# Designing a minibinder against a DUF2513 domain-containing protein

The only tryptophan in the targeted site sits on a loop beside an acidic residue, giving a binder a flat aromatic surface next to a negative charge. The target is a DUF2513 domain-containing protein from Bacilli, and the binder is a 64-residue helical minibinder. All structures and binding outcomes described here were computed; none was measured.

Target sequence: MITIGESFELFLETLKHSNPNVLTLSDELIEYYLLEGFAIEAPAYLSKFTLDRLSNEGIIDKEILGESKRLQSVYFLIDQMKVWDSPSIKKSSEWKEVFSLSDKICELVHKKWTDEEIEYLKTL

Starting binder sequence: MKKLSDEEVLKLSKELIEVAMKYFKKKGDKKSLERAKIYLKFTDEELLSAFGNVDIERLIKRFQ

In silico complex, binder last:
């Protein structure tokens, strides 16, 4: 079983790979971060199990939890769609929502925790 | 999409982890390799929670 700190670190890494700044990269890197990274990370690190664990420990608050649950829902929607390619990632309204939610969640986490606190939480 | 049994989900998720680790090792992406290795610590319940409702075969194909 992974630690709470590992759950939090992987939660944050998932959001990093779905950050809207990824769109500034080459098509190769966009596909790498989203199709090989976020695609495998989101099911695990945004799962109900992970989110409930982080919420029960007070690491994420109700607002972060709510936005993360919505991101998970959008992931399940796009999992069933034929939008897993660079043109669709840049164009799809569903992918735009992924990027917007990821950015908002990161903002809320950094509003709640300093960089130093985040690094400490990853050790738990 | 055909729903998989728990046993099928566990088998395919473990296969996914293996192919992802091989892929990231081949790419020389040490950070992604270490993140993929974390799935090896997941219990069966955690794997079912993560992968029970996703297109695991699409993900496996991505890393082959």
């Amino acid at each position: 079983m992974i630690t709470i700190g590992e759950s939090f670190e992987l939660f944050l890494e998932t959001l990093k790979h779905s950050n809207p700044n990824v769109l500034t990269l080459s098509d190769e890197l966009i596909e790498y971060y989203l199709l090989e990274g976020f695609a495998i990370e989101a099911p695990a690190y945004l799962s109900k199990f992970t989110l409930d664990r982080l919420s029960n420990e007070g690491i994420i608050d109700k607002e972060i939890l709510g936005e993360s649950k919505r991101l998970q829902s959008v992931y399940f929607l796009i999992d069933q769609m034929k939008v897993w390619d660079s043109p669709s990632i840049k164009k799809s309204s569903e992918w735009k929502e992924v990027f917007s939610l990821s950015d908002k969640i990161c903002e809320l986490v950094h509003k709640k925790w300093t960089d130093e606190e985040i690094e400490y939480l990853k050790t738990l | 999409m055909k729903k998989l049994s728990d046993e099928e989900v566990l088998k395919l998720s473990k296969e996914l982890i293996e192919v992802a680790m091989k892929y990231f090792k081949k790419k020389g992406d040490k950070k992604s390799l270490e993140r993929a290795k974390i799935y090896l610590k997941f219990t069966d319940e955690e794997l079912l929670s993560a992968f029970g409702n996703v297109d695991i075969e699409r993900l496996i194909k991505r890393f082959q």

That tryptophan is the target's Trp84, and its acidic neighbor is Asp79. In the starting model, Arg58 on the binder's helix 4 packed against Trp84 and formed a salt bridge with Asp79. Elsewhere the site is a mostly helical surface where greasy residues (Leu10, Leu35, Ala39, Ile40, Ala44) are interspersed with glutamates (Glu6, Glu13, Glu36, Glu41). Binder helices 1, 2 and 4 covered much of it, while helix 3 lay near the target's Pro43 and Phe49.

## Trial 1: p.Phe24Leu + p.Ser49Asp + p.Arg62Val + p.Phe63Tyr

In the parent sequence, here the starting design, Phe24 on helix 1 packed on the target's Tyr32, and Ser49 on helix 3 sat at the edge of Ser47 and Phe49. On helix 4, Arg62 lay against Leu35 and Phe63 against Glu36 and Ile40. When p.Phe24Leu + p.Ser49Asp + p.Arg62Val + p.Phe63Tyr was introduced, predicted binding was left essentially unchanged, so the parent sequence stayed as it was. Asp49 hydrogen-bonded to Ser47 and to the backbone of Lys48 and Phe49, and Tyr63 to the backbone of Glu36. Leu24, however, lost most of its contact with Tyr32, and Val62 shifted to Glu36. The new polar contacts were probably offset by the lost aromatic packing.

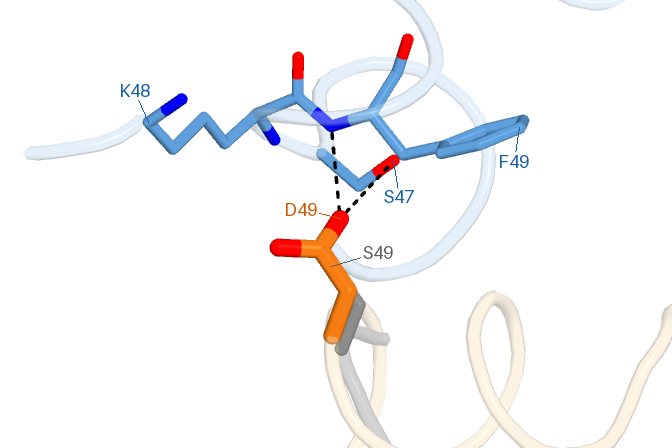
Close-up of p.Ser49Asp near the target's Ser47, Lys48 and Phe49, with the old side chain in gray, the new one in orange and target residues in blue. In every panel, a dashed line is a polar contact in that particular model; the text follows the consensus of the predictions, so the two can differ.

## Trial 2: p.Tyr39Phe + p.Glu46Gln + p.Asp55Asn

Tyr39, on helix 2, packed on the target's Ile40 and Ala44 and hydrogen-bonded to the backbone of Ile40. Glu46 on helix 3 packed on Phe49, and Asp55, in a loop, used its own backbone to hydrogen-bond Asp79. p.Tyr39Phe + p.Glu46Gln + p.Asp55Asn yielded a binder predicted to grip the target more firmly than the parent sequence, and all three edits were carried forward. Phe39 gave up the hydrogen bond but added packing on Tyr45, while Gln46 and Asn55 kept their contacts. Removing two negative charges from the binder may have helped near this acidic target, though the edits were not separated.

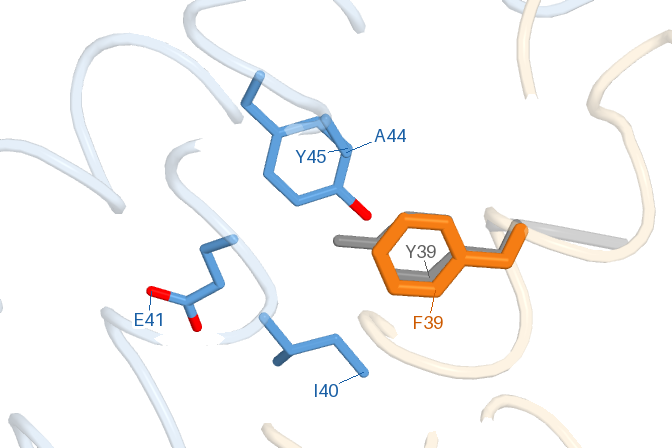
Close-up of p.Tyr39Phe with the target's Ile40, Glu41, Ala44 and Tyr45.

## Trial 3: p.Ile38Thr + p.Phe39Val + p.Gln46Ser + p.Asn55Asp

A change was made to the binder: p.Ile38Thr + p.Phe39Val + p.Gln46Ser + p.Asn55Asp. Ile38 on helix 2 packed on the target's Leu10, and its neighbor Phe39 on Ile40, Ala44 and Tyr45. Gln46 packed on Phe49, and Asn55 held Asp79 through its backbone. The predicted outcome for binding was no change, and the edits were not kept. Thr38 still met Leu10 and gained a hydrogen bond to Tyr45, but the smaller Val39 reached only Tyr45. The gain and the loss may have balanced.

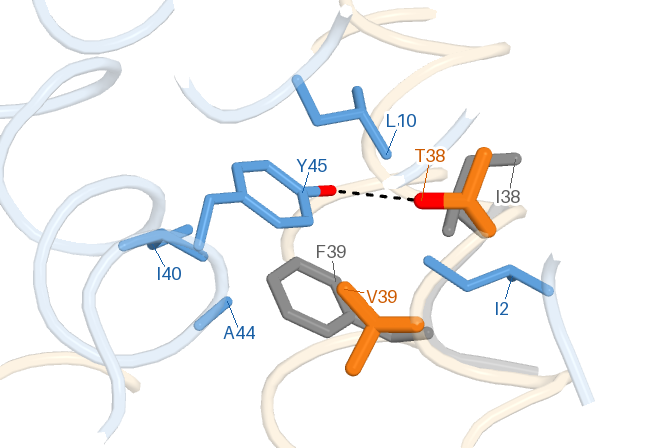
Close-up of p.Ile38Thr and p.Phe39Val with the target's Ile2, Leu10, Ile40, Ala44 and Tyr45.

## Trial 4: p.Arg58Lys + p.Leu59Tyr

Both positions are on helix 4. Arg58 paired with the target's Asp79 and packed on Trp84, while Leu59 packed on Ala39. When p.Arg58Lys + p.Leu59Tyr was introduced into the parent sequence, binding was predicted to weaken, and the parent was retained. The modelled complex was too uncertain for its new contacts to be read, so this trial alone cannot say which edit was responsible.

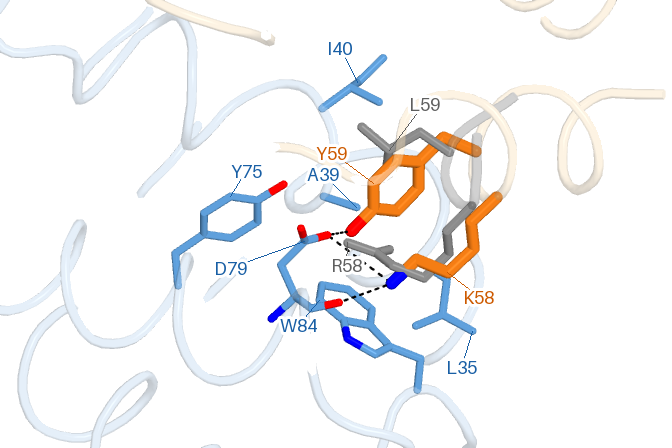
Close-up of p.Arg58Lys and p.Leu59Tyr with the target's Leu35, Ala39, Ile40, Tyr75, Asp79 and Trp84.

## Trial 5: p.Ser5Asn + p.Tyr23Arg

Ser5, in the N-terminal loop, had no steady target contact. Tyr23 on helix 1 packed on the target's Tyr32 and Glu36. p.Ser5Asn + p.Tyr23Arg yielded a binder that, compared to the parent sequence, was predicted to grip the target more firmly; both edits were carried forward. Arg23 formed a salt bridge with Glu36, and Asn5 still touched nothing steadily. The opposite charges offer a plausible reason, although the edits were tried together.

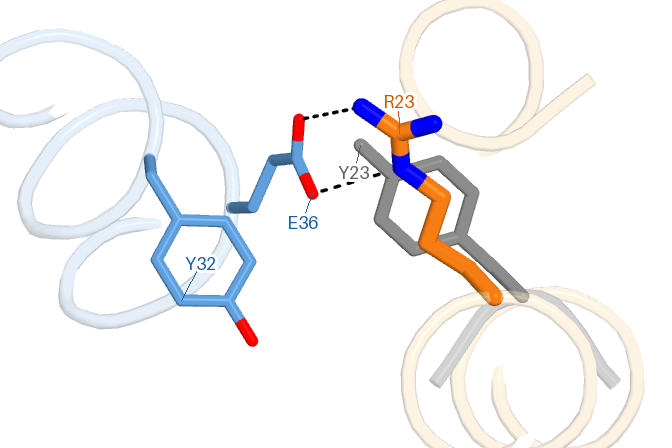
Close-up of p.Tyr23Arg with the target's Tyr32 and Glu36.

## Trial 6: p.Arg58Lys

A change was made to the binder: p.Arg58Lys, on its own. As before, Arg58 joined a salt bridge to the target's Asp79 with packing on Trp84. The predicted outcome for binding was a steep decline, and arginine was kept. Lys58 still packed on Trp84 and hydrogen-bonded to the backbone of Asp79 and Met81, but the salt bridge was gone. Nearby, Arg62 also lost its salt bridges with Glu31 and Glu36. Loss of charge pairing is the likely cause.

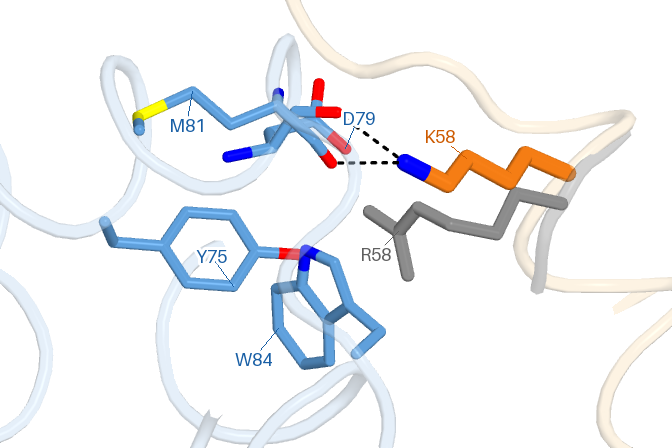
Close-up of p.Arg58Lys with the target's Tyr75, Asp79, Met81 and Trp84.

## Trial 7: p.Arg23Tyr + p.Arg35Lys + p.Gln46Glu + p.Asn55Asp

Arg23 bridged to the target's Glu36. Arg35, on helix 2, packed on Leu10 and Glu13, formed salt bridges with Glu13 and Glu41, and hydrogen-bonded to Tyr45 through its backbone. Gln46 packed on Phe49, and Asn55 held Asp79 by its backbone. When p.Arg23Tyr + p.Arg35Lys + p.Gln46Glu + p.Asn55Asp was introduced into the parent sequence, predicted binding was weakened, and none was kept. Lys35 retained Glu13 but lost Leu10 and Glu41; Tyr23 packed on Glu36 without a charge pair. Together the edits made the binder more negative, a likely handicap beside so many glutamates.

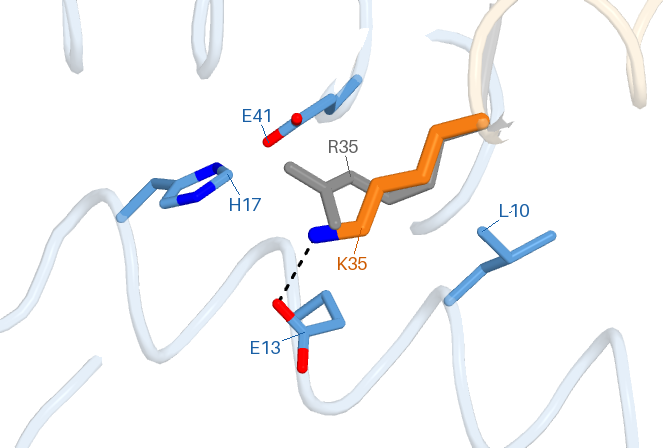
Close-up of p.Arg35Lys with the target's Leu10, Glu13, His17 and Glu41.

## Trial 8: p.Lys14Arg + p.Arg23Tyr + p.Ile38Leu + p.Glu57Phe

Lys14 on helix 1 and Glu57 on helix 4 had no steady target contact. Arg23 bridged to the target's Glu36, and Ile38 packed on Ile2 and Leu10. p.Lys14Arg + p.Arg23Tyr + p.Ile38Leu + p.Glu57Phe yielded a binder predicted to grip the target just as firmly as the parent sequence, which was left unaltered. Tyr23 packed on Tyr32 and Glu36 and hydrogen-bonded to Glu36, perhaps making up for the lost salt bridge. Leu38 kept only Leu10.

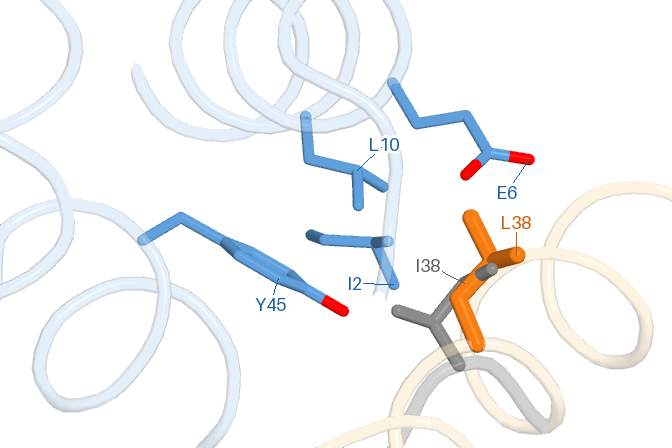
Close-up of p.Ile38Leu with the target's Ile2, Glu6, Leu10 and Tyr45.

## Trial 9: p.Phe39Leu

A change was made to the binder: p.Phe39Leu. This helix 2 phenylalanine packed on the target's Ile40, Ala44 and Tyr45. The predicted outcome for binding was an improvement, and Leu39 entered the parent sequence. Leu39 touched only Tyr45, and Arg35 lost its salt bridge with Glu41. The contacts therefore do not explain the gain.

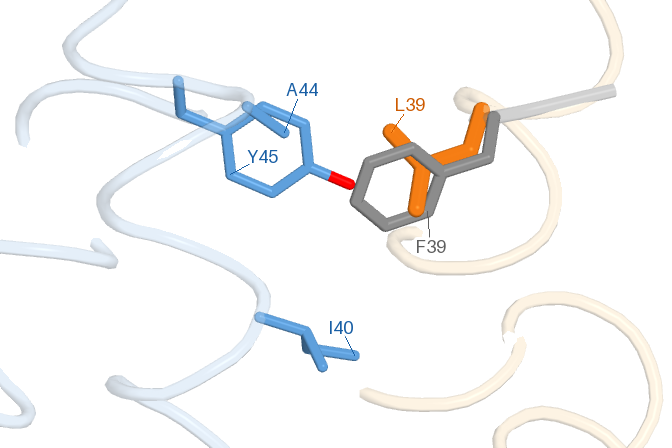
Close-up of p.Phe39Leu with the target's Ile40, Ala44 and Tyr45.

## Trial 10: p.Arg23Tyr + p.Leu39Phe

Arg23 bridged to the target's Glu36, and Leu39 packed on Tyr45. When p.Arg23Tyr + p.Leu39Phe was introduced into the parent sequence, binding was predicted to weaken greatly, and both edits were dropped. Yet Tyr23 packed on Tyr32 and Glu36 with a hydrogen bond to Glu36, and Phe39 regained Ile40 and Ala44. The visible contacts do not account for so large a loss.

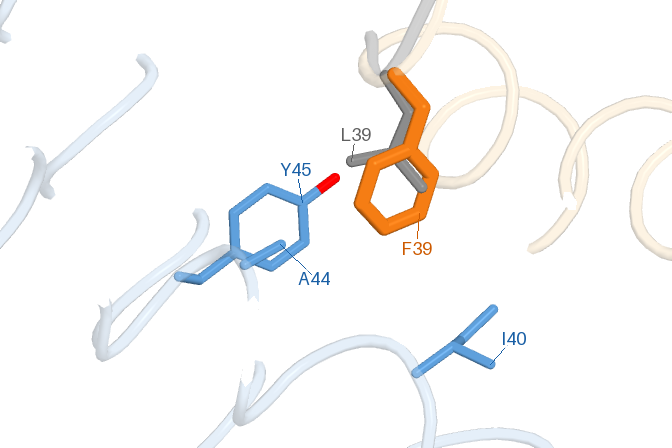
Close-up of p.Leu39Phe with the target's Ile40, Ala44 and Tyr45.

## Trial 11: p.Ala50Val + p.Phe51Glu

On helix 3, Ala50 packed on the target's Ala44 and Phe51 on Pro43. p.Ala50Val + p.Phe51Glu yielded a binder that, compared to the parent sequence, was predicted to grip the target far less firmly, so neither was kept. No dependable arrangement emerged from the model, leaving the new contacts unknown. Putting a charge where an aromatic ring had met a proline is a plausible cause, but the larger Val50 could also have contributed.

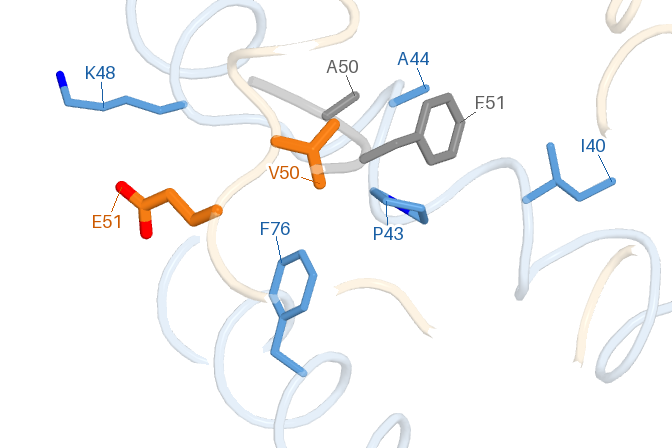
Close-up of p.Ala50Val and p.Phe51Glu with the target's Ile40, Pro43, Ala44, Lys48 and Phe76.

## Trial 12: p.Met1Ser + p.Arg23Tyr + p.Phe24Trp + p.Ile38Leu

A change was made to the binder: p.Met1Ser + p.Arg23Tyr + p.Phe24Trp + p.Ile38Leu. Met1 had no steady contact, Arg23 bridged to the target's Glu36, Phe24 packed on Tyr32, and Ile38 on Ile2 and Leu10. The predicted outcome for binding was an improvement, and all four edits were carried forward. Tyr23 packed on Tyr32 and Glu36 and hydrogen-bonded to Glu36; Trp24 stayed on Tyr32; Leu38 added Glu6 to its earlier contacts. Broader packing may have helped, but no single edit can be credited.

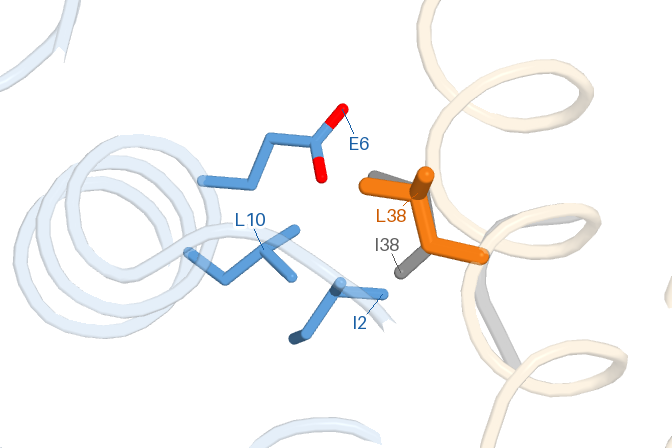
Close-up of p.Ile38Leu with the target's Ile2, Glu6 and Leu10.

## Trial 13: p.Ser32Asp + p.Leu39Val + p.Arg62Lys + p.Phe63Tyr

Ser32, at helix 2, lay just within reach of the target's Tyr32, and Leu39 packed on Tyr45. Arg62 packed on Leu35 and Glu36 and bridged to Glu36, while Phe63 packed on Glu36 and Ile40. When p.Ser32Asp + p.Leu39Val + p.Arg62Lys + p.Phe63Tyr was introduced into the parent sequence, predicted binding was weakened, and the parent stood. Asp32 and Tyr63 gained hydrogen bonds, to Tyr32 and to the backbone of Glu36, and Val39 kept Tyr45. Lys62 kept only Leu35; its lost charge pair is one possible reason.

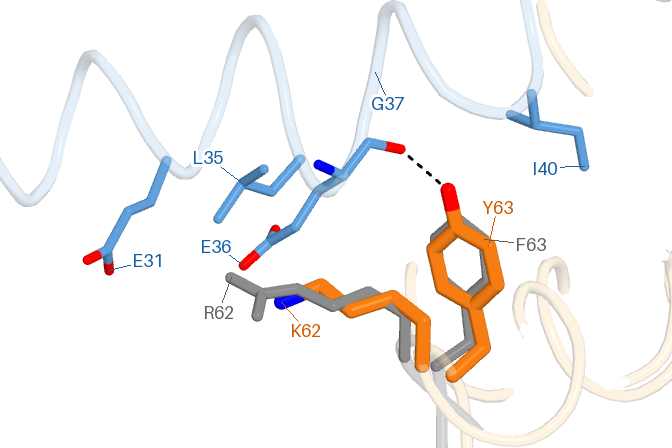
Close-up of p.Arg62Lys and p.Phe63Tyr with the target's Glu31, Leu35, Glu36, Gly37 and Ile40.

## Trial 14: p.Lys14Arg + p.Met21Ile + p.Leu39Phe + p.Val54Ile

Lys14 and Met21, both on helix 1, made no steady contact with the target. Leu39 packed on Tyr45, and Val54, in the loop before helix 4, on Pro43, Tyr75 and Phe76. p.Lys14Arg + p.Met21Ile + p.Leu39Phe + p.Val54Ile yielded a binder predicted to grip the target just as firmly as the parent sequence, and the edits were set aside. Phe39 regained Ile40 and Ala44, and Ile54 added Asp79, but Arg35 lost its backbone hydrogen bond to Tyr45, which may have offset them.

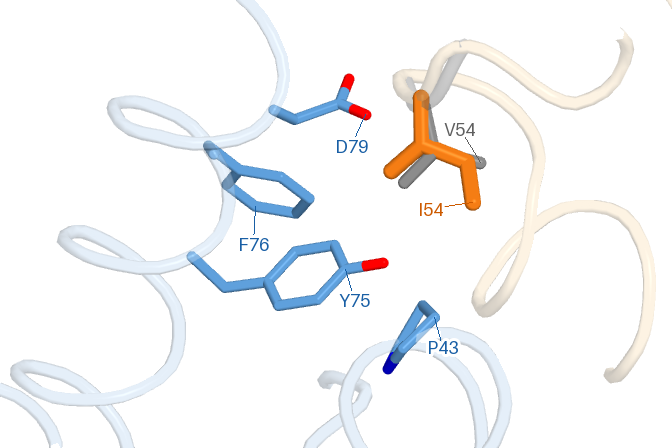
Close-up of p.Val54Ile with the target's Pro43, Tyr75, Phe76 and Asp79.

## Trial 15: p.Ala20Leu + p.Leu48Ile

A change was made to the binder: p.Ala20Leu + p.Leu48Ile. Ala20 on helix 1 only grazed the target's Ile40, and Leu48 on helix 3 had no steady contact. The predicted outcome for binding was an improvement, and both edits were carried forward. Leu20 now packed on Ile40, while Ile48 remained without a steady contact. The larger greasy side chain against Ile40 is the likelier contributor, though the pair was not split.

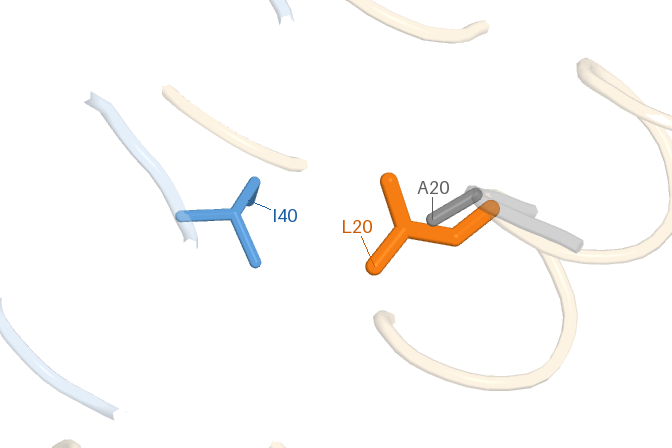
Close-up of p.Ala20Leu with the target's Ile40.

## Trial 16: p.Thr43Pro

Thr43, in the loop between helices 2 and 3, came only marginally close to the target's Met1. When p.Thr43Pro was introduced into the parent sequence, predicted binding was left essentially unchanged, and threonine stayed. Pro43 packed on Met1, but Val54 lost its packing on the target's own Pro43, and Arg62 its salt bridge with Glu36. These losses may have cancelled the local gain.

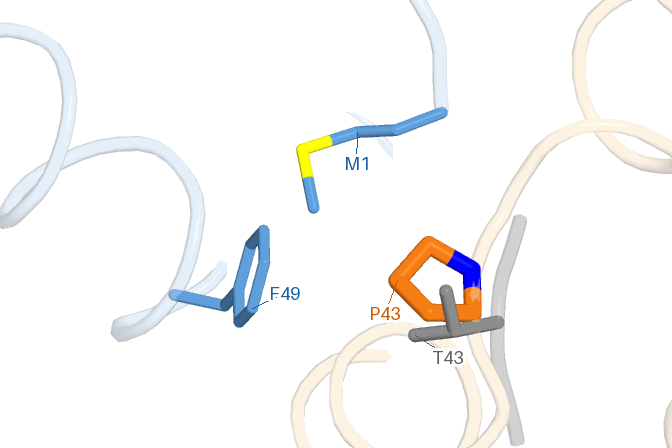
Close-up of p.Thr43Pro with the target's Met1 and Phe49.

## Trial 17: p.Val19Ala + p.Leu39Phe + p.Thr43Pro + p.Val54Ile

Val19 on helix 1 had no steady contact, and Thr43 again only skirted the target's Met1. Leu39 packed on Tyr45, and Val54 on Pro43, Tyr75 and Phe76. p.Val19Ala + p.Leu39Phe + p.Thr43Pro + p.Val54Ile yielded a binder that, compared to the parent sequence, was predicted to grip the target more firmly, and all four edits were adopted. Phe39 reached Ile40, Ala44 and Tyr45; the binder's Pro43 packed on Met1 and Phe49; Ile54 added Asp79. Wider nonpolar packing is a reasonable explanation for the set as a whole.

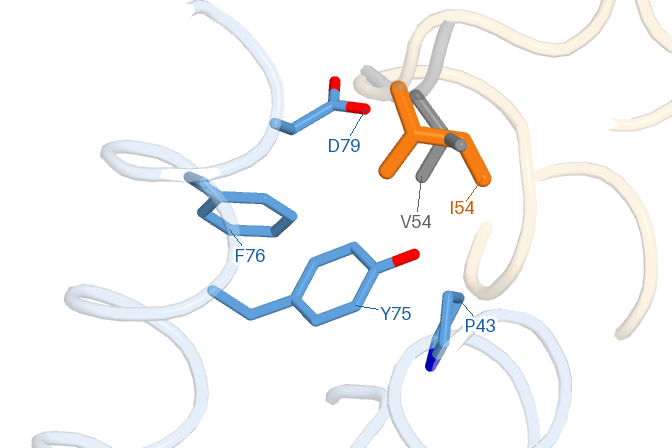
Close-up of p.Val54Ile with the target's Pro43, Tyr75, Phe76 and Asp79.

## The final design

The binder from Trial 17 was the overall best, with predicted binding far better than that of the starting design and a confidently modelled interface.

Final binder sequence: SKKLNDEEVLKLSKELIEALMKYWKKKGDKKSLERAKLFLKFPDEQLISAFGNINIERLIKRFQ

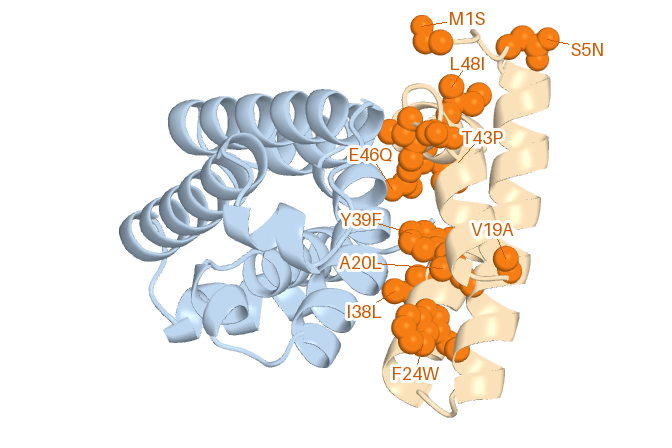
The whole final complex, with the target in pale blue, the binder in pale orange and side chains that differ from the start shown as orange spheres.

## What this target wants from a binder

The clearest lesson was at position 58. The predictions favored arginine, which paired with the target's Asp79 while packing on Trp84; lysine alone brought a large predicted loss. Arginines at 35 and 62 also met target glutamates, and lysine at either position appeared only in sets predicted to be worse. That supports keeping them, without proving either one essential.

Around Ile40, the predictions favored nonpolar bulk. Leu20, Phe39, Leu59 and Phe63 all packed there in the final model. Tyrosine at 63 added a hydrogen bond but never came with a predicted gain. Position 39 depended on its surroundings: leucine beat phenylalanine when tested alone, yet phenylalanine returned in the final set. Leu38 suited the patch formed by Ile2 and Leu10.

On helix 1, Trp24 packed on Tyr32 and Glu36. At 23, both arginine and tyrosine could engage Glu36, and neither was consistently preferred. At the other end of the site, Phe51 and Ile54 met the target's Pro43, with Ile54 extending to Tyr75 and Phe76. The binder's Pro43 was neutral alone and became part of a gain only in company.

The predictions advise against replacing Arg58 with lysine, and caution against placing a charge at 51 or adding negative charge near the glutamates without testing it alone. They also show that counting contacts is not enough: some edits gained contacts without any predicted benefit, and p.Phe39Leu lost them and was still predicted to improve binding.